# Substitutions in an antibody Fv directed at a Flavobacteriales protein

The target was a T9SS type A sorting domain-containing protein from a Flavobacteriales bacterium.

Target sequence: MKRTLPHLLRSVSLLSLLAISAPAFSGSGECKTTANMNVQCSRASALLQIHVGNCKKIGKVVMQITDTQGRVLYREEGKAMTGELVRRLDKGVFPRGTHTLTVVAKDFAITQRFTIE

Starting Fv, numbered sequentially along each chain: VH: EVQLQESGPSLVKPSQTLSLTCSVTGDSIEYYISSWIRKFPGNKLEYMGYILYGGYTRYHPSLKSRISITRDTSKNQHYLQLSSVTTEDTATYYCANGDDFYWGEGTLVTVSA VL: DIVLTQSPATLSVTPGDSVSLSCRASQSVLDVLHWYQQKSHESPRLLIKYASELQSGIPSRFSGSGSGTDFTLSINSVETEDFGMYFCQQLNIFPYTFGGGTKLEIK

The predicted pose of the binder on its target:
């Protein structure tokens, strides 16, 4: 039996209020750094937390998670009107093992590993 | 197991468009990131770009104006088009899937008058 | 672009020797670095993913280590089928880049 894509798991928790407490990107400075990403996957939390920072507005963004075989398990499209994007996902929808998170926007693409215990 | 095979012309004239096909078996390409990589004479590898599930693409900045990566999930194929080729585009072209975990056999493309 | 520098360019050894191949990145790529083997007229073969994770089906004489900017591929007791080219690839920040390769050849 095949787990079919394009199933999008839309575990939507709108506790996003605490995640966007400081949406202030100034256009006055020169932006010379590449985007960064922090992925927190603690055994103590039921949540996978993804934080992307960029000195410019992120805009339209695509996020994908692949498993150890390179298959896409999750994808999401969104829009960030600041230079900060925070997403929290239910860890329980992902199998144990190593996963690859890819985040793509107009001005950057970042890929990072995380592991579900 | 995912298996990939490149196909297309082995000789292309300058200024023409190079078109290659990657045929995939063993799983549906809709579950994978699909990419193209080329190897120049002298063993230098260049990551040309990829197409994500949902059709979003990312291209190497040096190729951005000349490259197109597309796919057809009903045929389980993805494609490379590289326009306005020069002799500097002579290389072995590989297709890959799944965060570059699975590679095709490669196809040599020579650009000469 | 992130430059990956592999050394040595060529490594001549006798079967049974143990060797280490170096890959250094011009800036941190975290652990998002893969190692490939490529023999003449063949496609690249994934050996190690994420700096240290051995790919399924790859002999345990291969191992990887490192993070950030300095990475090592180790082969314990080289066998005759191990001769060929070895490449590192970073997939942390696009554009993704490859090292120049190390040729492992018989002495």

All structures and binding effects described here were computed, not measured.

## Trial 1

The first substitution was F to Q at light position 94, in CDR-L3. Against the target, this variant was predicted to perform far worse than the starting design, which remained the current lead.

Light F94 had formed a backbone-to-backbone hydrogen bond with target A109, whereas the variant could not be placed reliably. Glutamine can make the same backbone bond, so that contact alone did not explain the result.

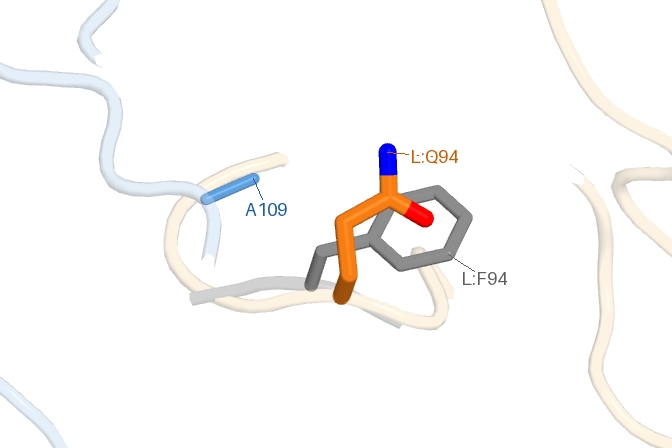
Light F94Q beside target A109, with the old side chain gray, the new one orange and the target blue. The close-ups each come from a single predicted structure, whose polar contacts are dashed; a bond that most other predictions lack is treated as absent in the text.

## Trial 2

Y to W at heavy position 53 was paired with N to T at light position 92. With both made, binding would probably be severely compromised, and the lead stood.

Heavy Y53, in CDR-H2, had rested against target R75 and bonded through its backbone to target Q64. Light N92 had hydrogen-bonded to the backbone of target T111. No dependable complex emerged, and either the larger ring or the branched threonine could have been responsible.

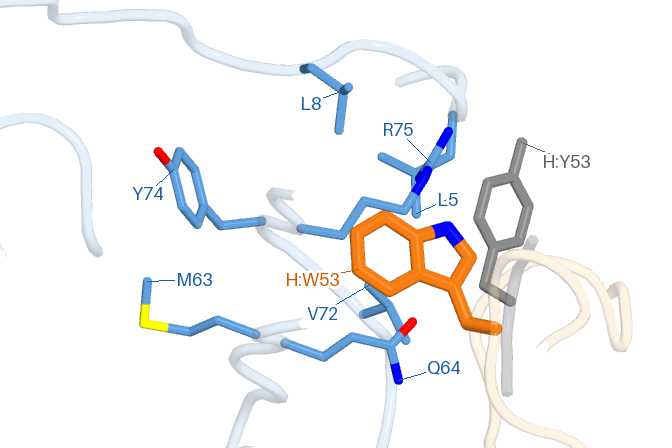
Heavy Y53W, laid onto the earlier pose, near target Q64, V72 and R75.

## Trial 3

The heavy chain received Y to W at position 31 and G to E at position 98. This variant was expected to bind far less tightly than the current lead and was dropped.

Heavy Y31, in CDR-H1, had lain against target R71 and paired backbones with target V72, while heavy G98 only grazed target G70. Both substitutions added bulk, so crowding was plausible, but the variant's placement was too uncertain to tell.

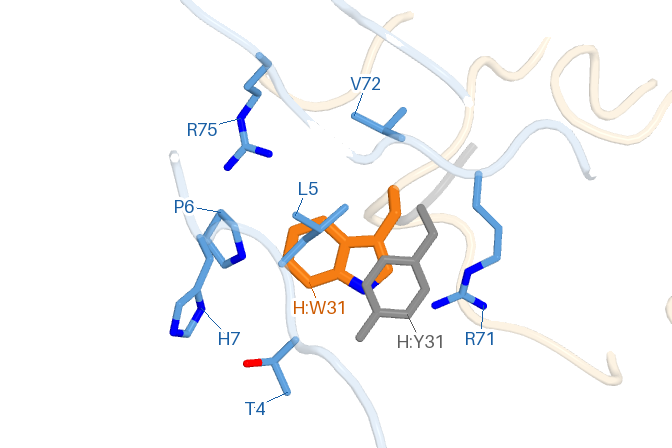
Heavy Y31W, laid onto the earlier pose, near target R71, V72 and R75.

## Trial 4

L to V at heavy position 52 came with V to L at light position 32. The variant was predicted to perform far worse than the current lead and was set aside.

Heavy L52 had contacted target Q64 and V104, and light V32 had brushed target T111 through R113. The model found no convincing arrangement afterwards. Both side chains stayed hydrophobic, suggesting that shape mattered at one site or both.

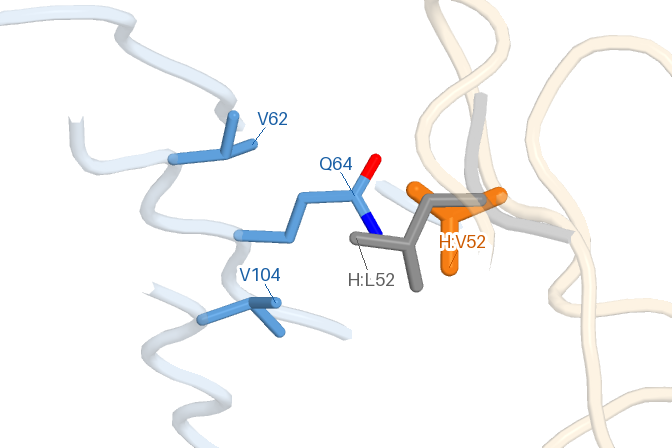
Heavy L52V, laid onto the earlier pose, with target V62, Q64 and V104.

## Trial 5

R to L at heavy position 58 was combined with L to Q at light position 30. With these substitutions, binding would probably be improved, and the variant became the current lead.

Heavy R58 had hydrogen-bonded to the backbone of target A105 and K106 and leaned on target F108 and A109. Leucine kept only the A109 contact, a reasonable nonpolar match. Light Q30 met target Q112 as leucine had.

Elsewhere, heavy L52 reached target V62 and the light L91 backbone bonded to target T111, while light E53 lost target T98 and light Y96 lost its bond to target T111. The interface appeared to have resettled, and neither substitution could be credited alone.

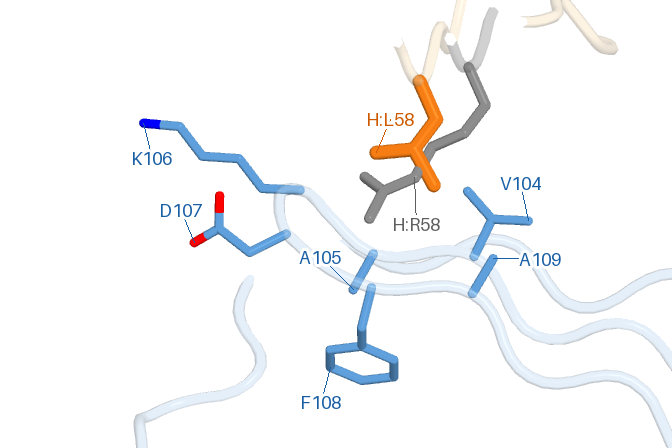
Heavy R58L beside target V104 through A109.

## Trial 6

The heavy chain took I to P at position 33 and Y to H at position 50. The variant was expected to bind far less tightly than the current lead and was discarded.

Heavy I33 had only skimmed target Q64, and heavy Y50 had pressed against target V104. The new complex was too uncertain to interpret. Proline may have distorted CDR-H1, or the smaller, more polar histidine may have covered the valine poorly.

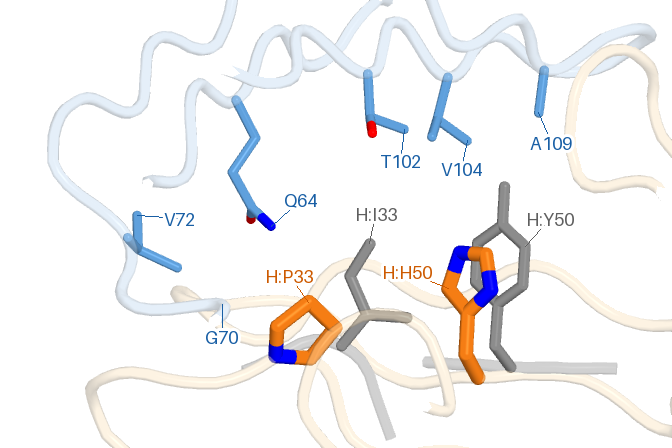
Heavy Y50H and I33P near target Q64, V104 and A109.

## Trial 7

This trial tested Y to Q at heavy position 56. The variant was predicted to perform on par with the current lead, which was retained.

Heavy Y56 had spread across target K60, V62 and E77, but glutamine touched only V62. Light E53 also lost contact with target R113. The ring's wider footprint apparently contributed little in this design.

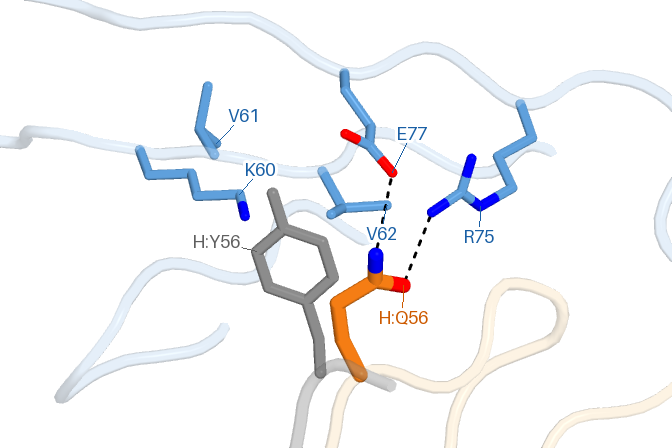
Heavy Y56Q near target K60, V62 and E77.

## Trial 8

The substitution was N to R at light position 92. With it, binding would probably be greatly improved, and the variant became the current lead.

Arginine preserved the hydrogen bonds to the backbone of target T111, added one to target N36 and lay against target I110. Its length probably let it cover the isoleucine while its polar tip reached the neighboring strand. The heavy Y53 backbone also regained its bond to target Q64, though light E53 lost contact with target R113.

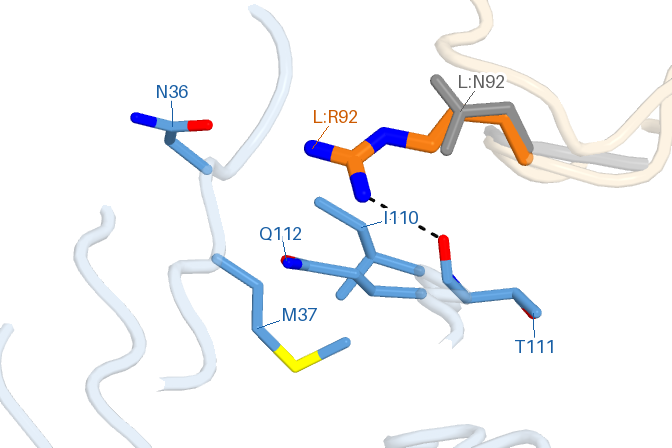
Light N92R with target N36, M37, I110, T111 and Q112.

## Trial 9

Y to T at heavy position 102 accompanied I to T at light position 93. The variant was expected to bind far less tightly than the current lead and was not kept.

Heavy Y102, in CDR-H3, had touched target Q69 and bonded to its backbone, whereas threonine made no lasting contact. Light T93 kept target T34 but lost target I110. Heavy Y31, Y53 and F101 each lost a contact too. Smaller side chains seemed to leave both patches poorly covered, although their shares were unresolved.

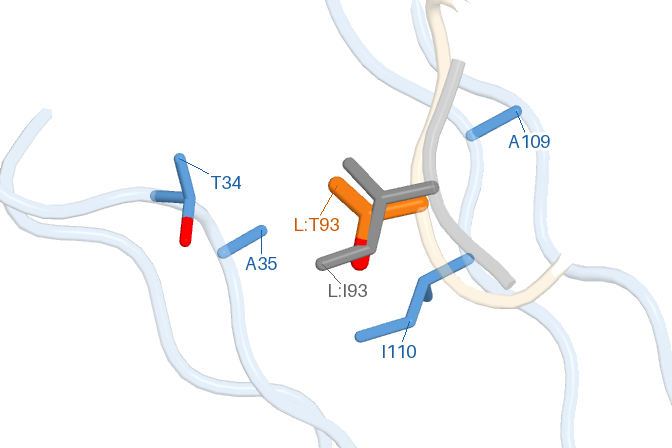
Light I93T near target T34, A35, A109 and I110.

## Trial 10

The light chain received Q to Y at position 27 and D to W at position 31. The variant was predicted to perform far worse than the current lead, which stayed in place.

In CDR-L1, light Q27 had grazed target T34, and light D31 had sat against target R113. The model could not settle on a complex. The rings may have been too bulky, or losing the acid beside the arginine may have hurt.

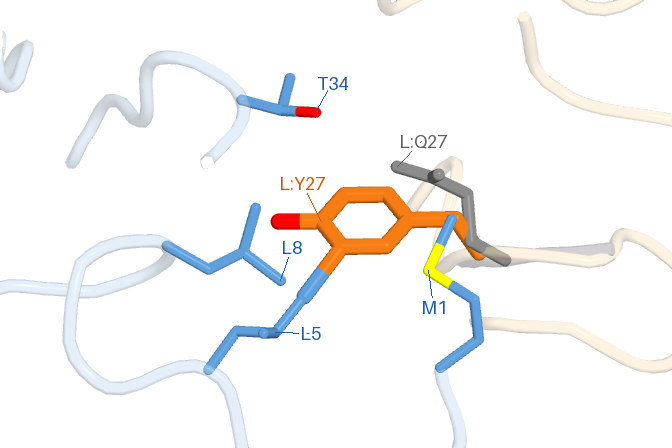
Light Q27Y near target T34, M1, L5 and L8.

## Trial 11

This trial made L to D at heavy position 58. Binding would probably be severely compromised by this substitution, so leucine was kept.

Heavy L58 had rested on target A109, which aspartate hardly reached, and heavy Y53 lost its backbone bond to target Q64. Leucine and the earlier arginine both offered a hydrocarbon stretch to this nonpolar spot. A short, charged side chain presumably could not.

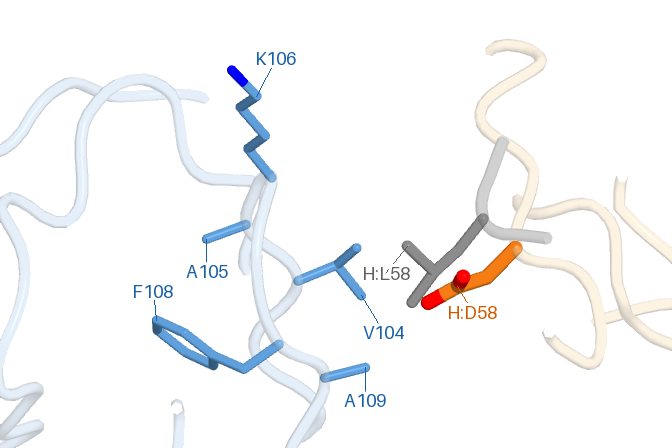
Heavy L58D beside target V104, F108 and A109.

## Trial 12

The light chain took I to L at position 93 and Y to L at position 96. The variant was expected to bind more tightly than the current lead and replaced it.

Light L93 contacted target T34 and I110, just as isoleucine had. Light Y96 had been at the fringe of target T102, A109 and T111, and leucine there made no persistent contact. These contacts did not explain the gain, though CDR-L3 may have fitted more comfortably.

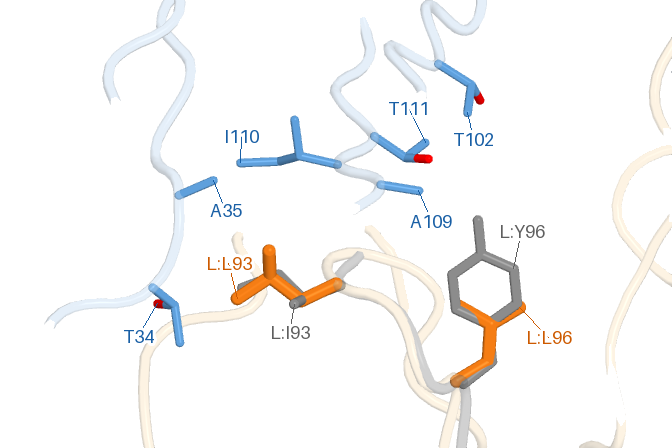
Light I93L and Y96L near target T34, T102, I110 and T111.

## Trial 13

Y to N at heavy position 56 was paired with V to G at light position 32. The variant was predicted to perform worse than the current lead and was dropped.

In this lead, heavy Y56 covered target V62, V104 and A105 and bonded to the target K106 backbone. Asparagine exchanged all that for a hydrogen bond to target R75. Light G32 lost valine's contact with target T111, and heavy Y102 slipped off target Q69. Glutamine had been tolerated at heavy 56 earlier, so losing the ring was not necessarily the cause.

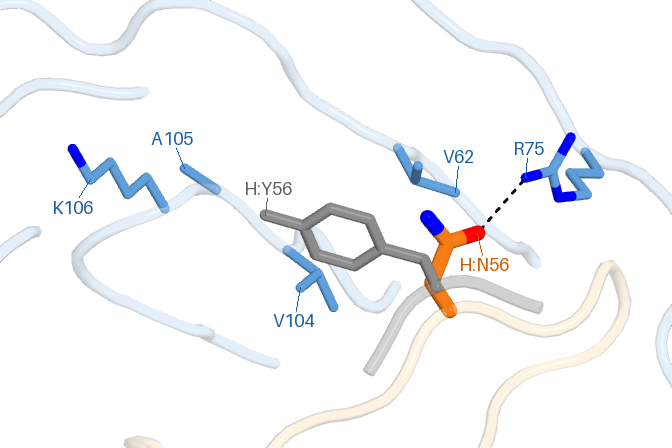
Heavy Y56N among target V62, R75, V104, A105 and K106.

## Trial 14

The substitution was R to G at light position 92. Binding would probably be compromised by it, and arginine was retained.

Glycine kept the backbone pairing with target T111 but lost arginine's other bonds, to target N36 and the backbone of target M37 and T111. Neither it nor light L93 now touched target I110. Together with trial 8, this suggested that the long side chain added something the backbone could not supply.

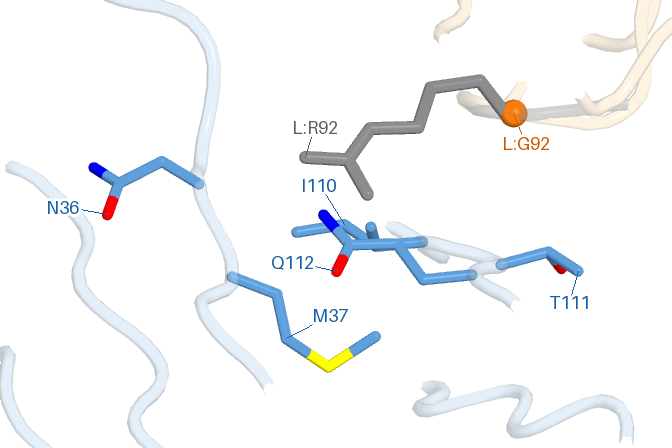
Light R92G with target N36, M37, I110 and T111.

## Trial 15

Y to T at heavy position 53 came with Q to S at light position 30. This variant might well bind as tightly as the current lead, according to the prediction, and was not adopted.

Heavy T53 gave up tyrosine's contacts with target R75, but kept the backbone bond to target Q64, added a side-chain bond to it and touched target V72. Light S30 let go of target Q112, which light R92 now hydrogen-bonded. Gains and losses may have balanced.

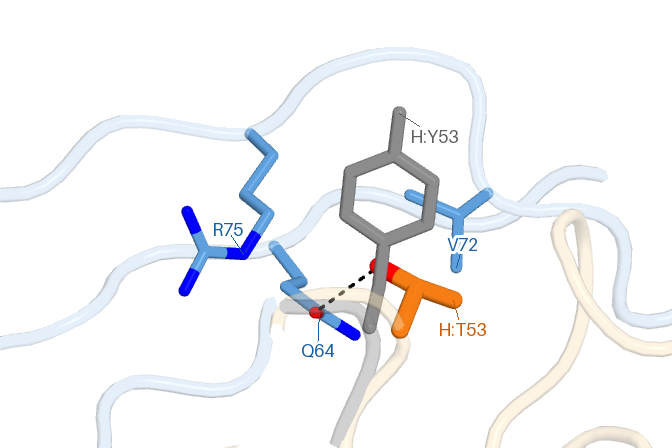
Heavy Y53T with target Q64, V72 and R75.

## Trial 16

L to T at heavy position 52 was combined with Y to F at light position 50. The variant was predicted to perform far worse than the current lead and was set aside.

Heavy T52 stayed on target Q64 and hydrogen-bonded to it, but lost leucine's reach to target V62 and V104. Light F50, in CDR-L2, still lay on target T100 and R113, without the hydroxyl that had bonded to T100. A salt bridge from light D31 to target R113 apparently could not offset one or both losses.

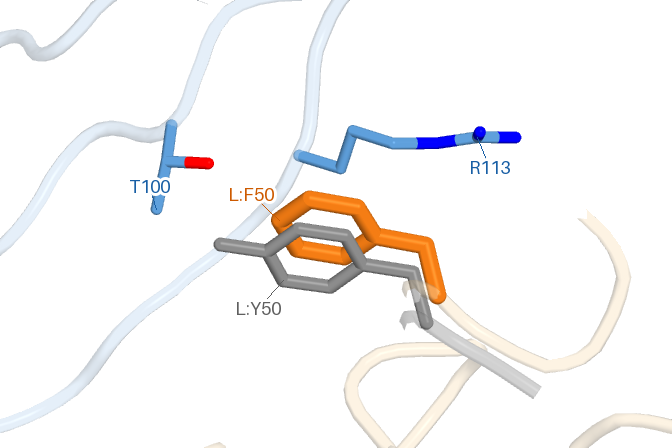
Light Y50F beside target T100 and R113.

## Trial 17

D to S at heavy position 99 accompanied F to R at light position 94. With both made, binding would probably be severely compromised, so the lead stood.

Heavy S99 lost aspartate's hydrogen bond to target T66. Light R94 kept phenylalanine's contacts with target A109, and also reached target F108 and the K106 backbone. Heavy E30 and light D31 gained interactions, while heavy Y53, light Q30 and light R92 lost some. The lost T66 bond may have mattered, as may the aromatic ring, whose removal was also costly in trial 1.

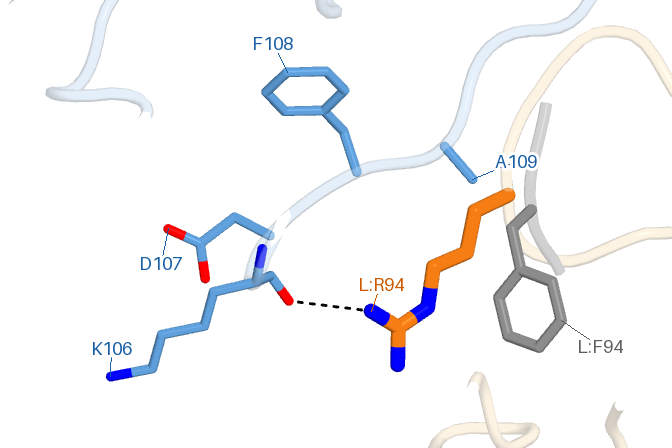
Light F94R, with the old binder laid onto the new pose, near target K106 through A109.

## Trial 18

The heavy chain received D to Q at position 27 and F to S at position 101. The variant was expected to bind less tightly than the current lead and was not kept.

Heavy D27 had formed a salt bridge with target R71, and heavy F101 had covered target Q69 and G70. Neither replacement held a contact. Heavy D99 also lost target T66, and heavy Y102 lost contacts with target Q69. The hold on this target loop seemed to have loosened, through either substitution or both.

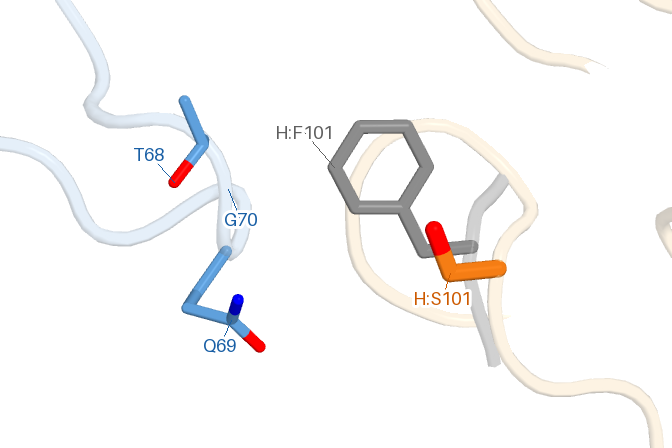
Heavy F101S near target T68, Q69 and G70.

## The best design and what the target favored

The best design came from trial 12 and was predicted to bind far better than the start, with a confidently modelled interface. It carried heavy R58L and light L30Q, N92R, I93L and Y96L.

Final sequence: VH: EVQLQESGPSLVKPSQTLSLTCSVTGDSIEYYISSWIRKFPGNKLEYMGYILYGGYTLYHPSLKSRISITRDTSKNQHYLQLSSVTTEDTATYYCANGDDFYWGEGTLVTVSA VL: DIVLTQSPATLSVTPGDSVSLSCRASQSVQDVLHWYQQKSHESPRLLIKYASELQSGIPSRFSGSGSGTDFTLSINSVETEDFGMYFCQQLRLFPLTFGGGTKLEIK

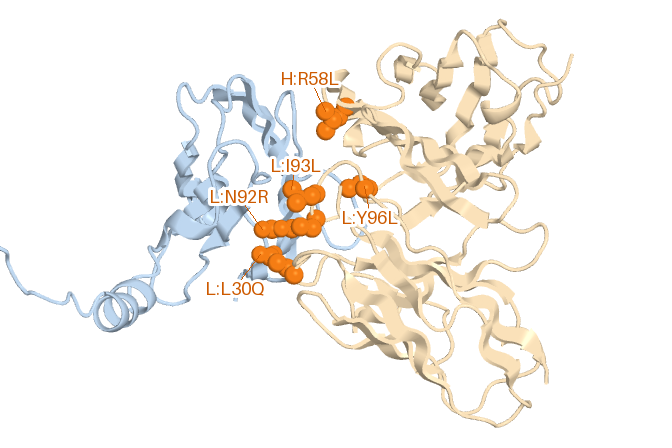
The final complex, with the target pale blue, the binder pale orange and the side chains that differ from the start as orange spheres.

The predictions favored CDR-L3 running along target A109 to T111, held by backbone hydrogen bonds from light 91, 92 and 94. The clearest side-chain preference was arginine at light 92, spanning target I110 and N36. Phenylalanine was favored over glutamine at light 94, and the best design had leucine at light 93 covering target T34 and I110.

On the heavy side, the predictions favored leucine over aspartate at 58, against target F108 and A109. Paired substitutions gave weaker support for heavy L52 over target V62 and V104, and for light Y50 bonding to target T100. The same held for heavy D27 and D99 facing target R71 and T66, and for aromatic heavy Y31, F101 and Y102 around target Q69 to R71. Heavy 53, heavy 56 and light 30 appeared to tolerate some smaller polar residues.

The predictions argued against a short acid at heavy 58 and against shrinking light 92. Less certainly, they disfavored adding tryptophan in the contact loops, proline at heavy 33, and trading nonpolar coverage at heavy 52 or light 93 for threonine.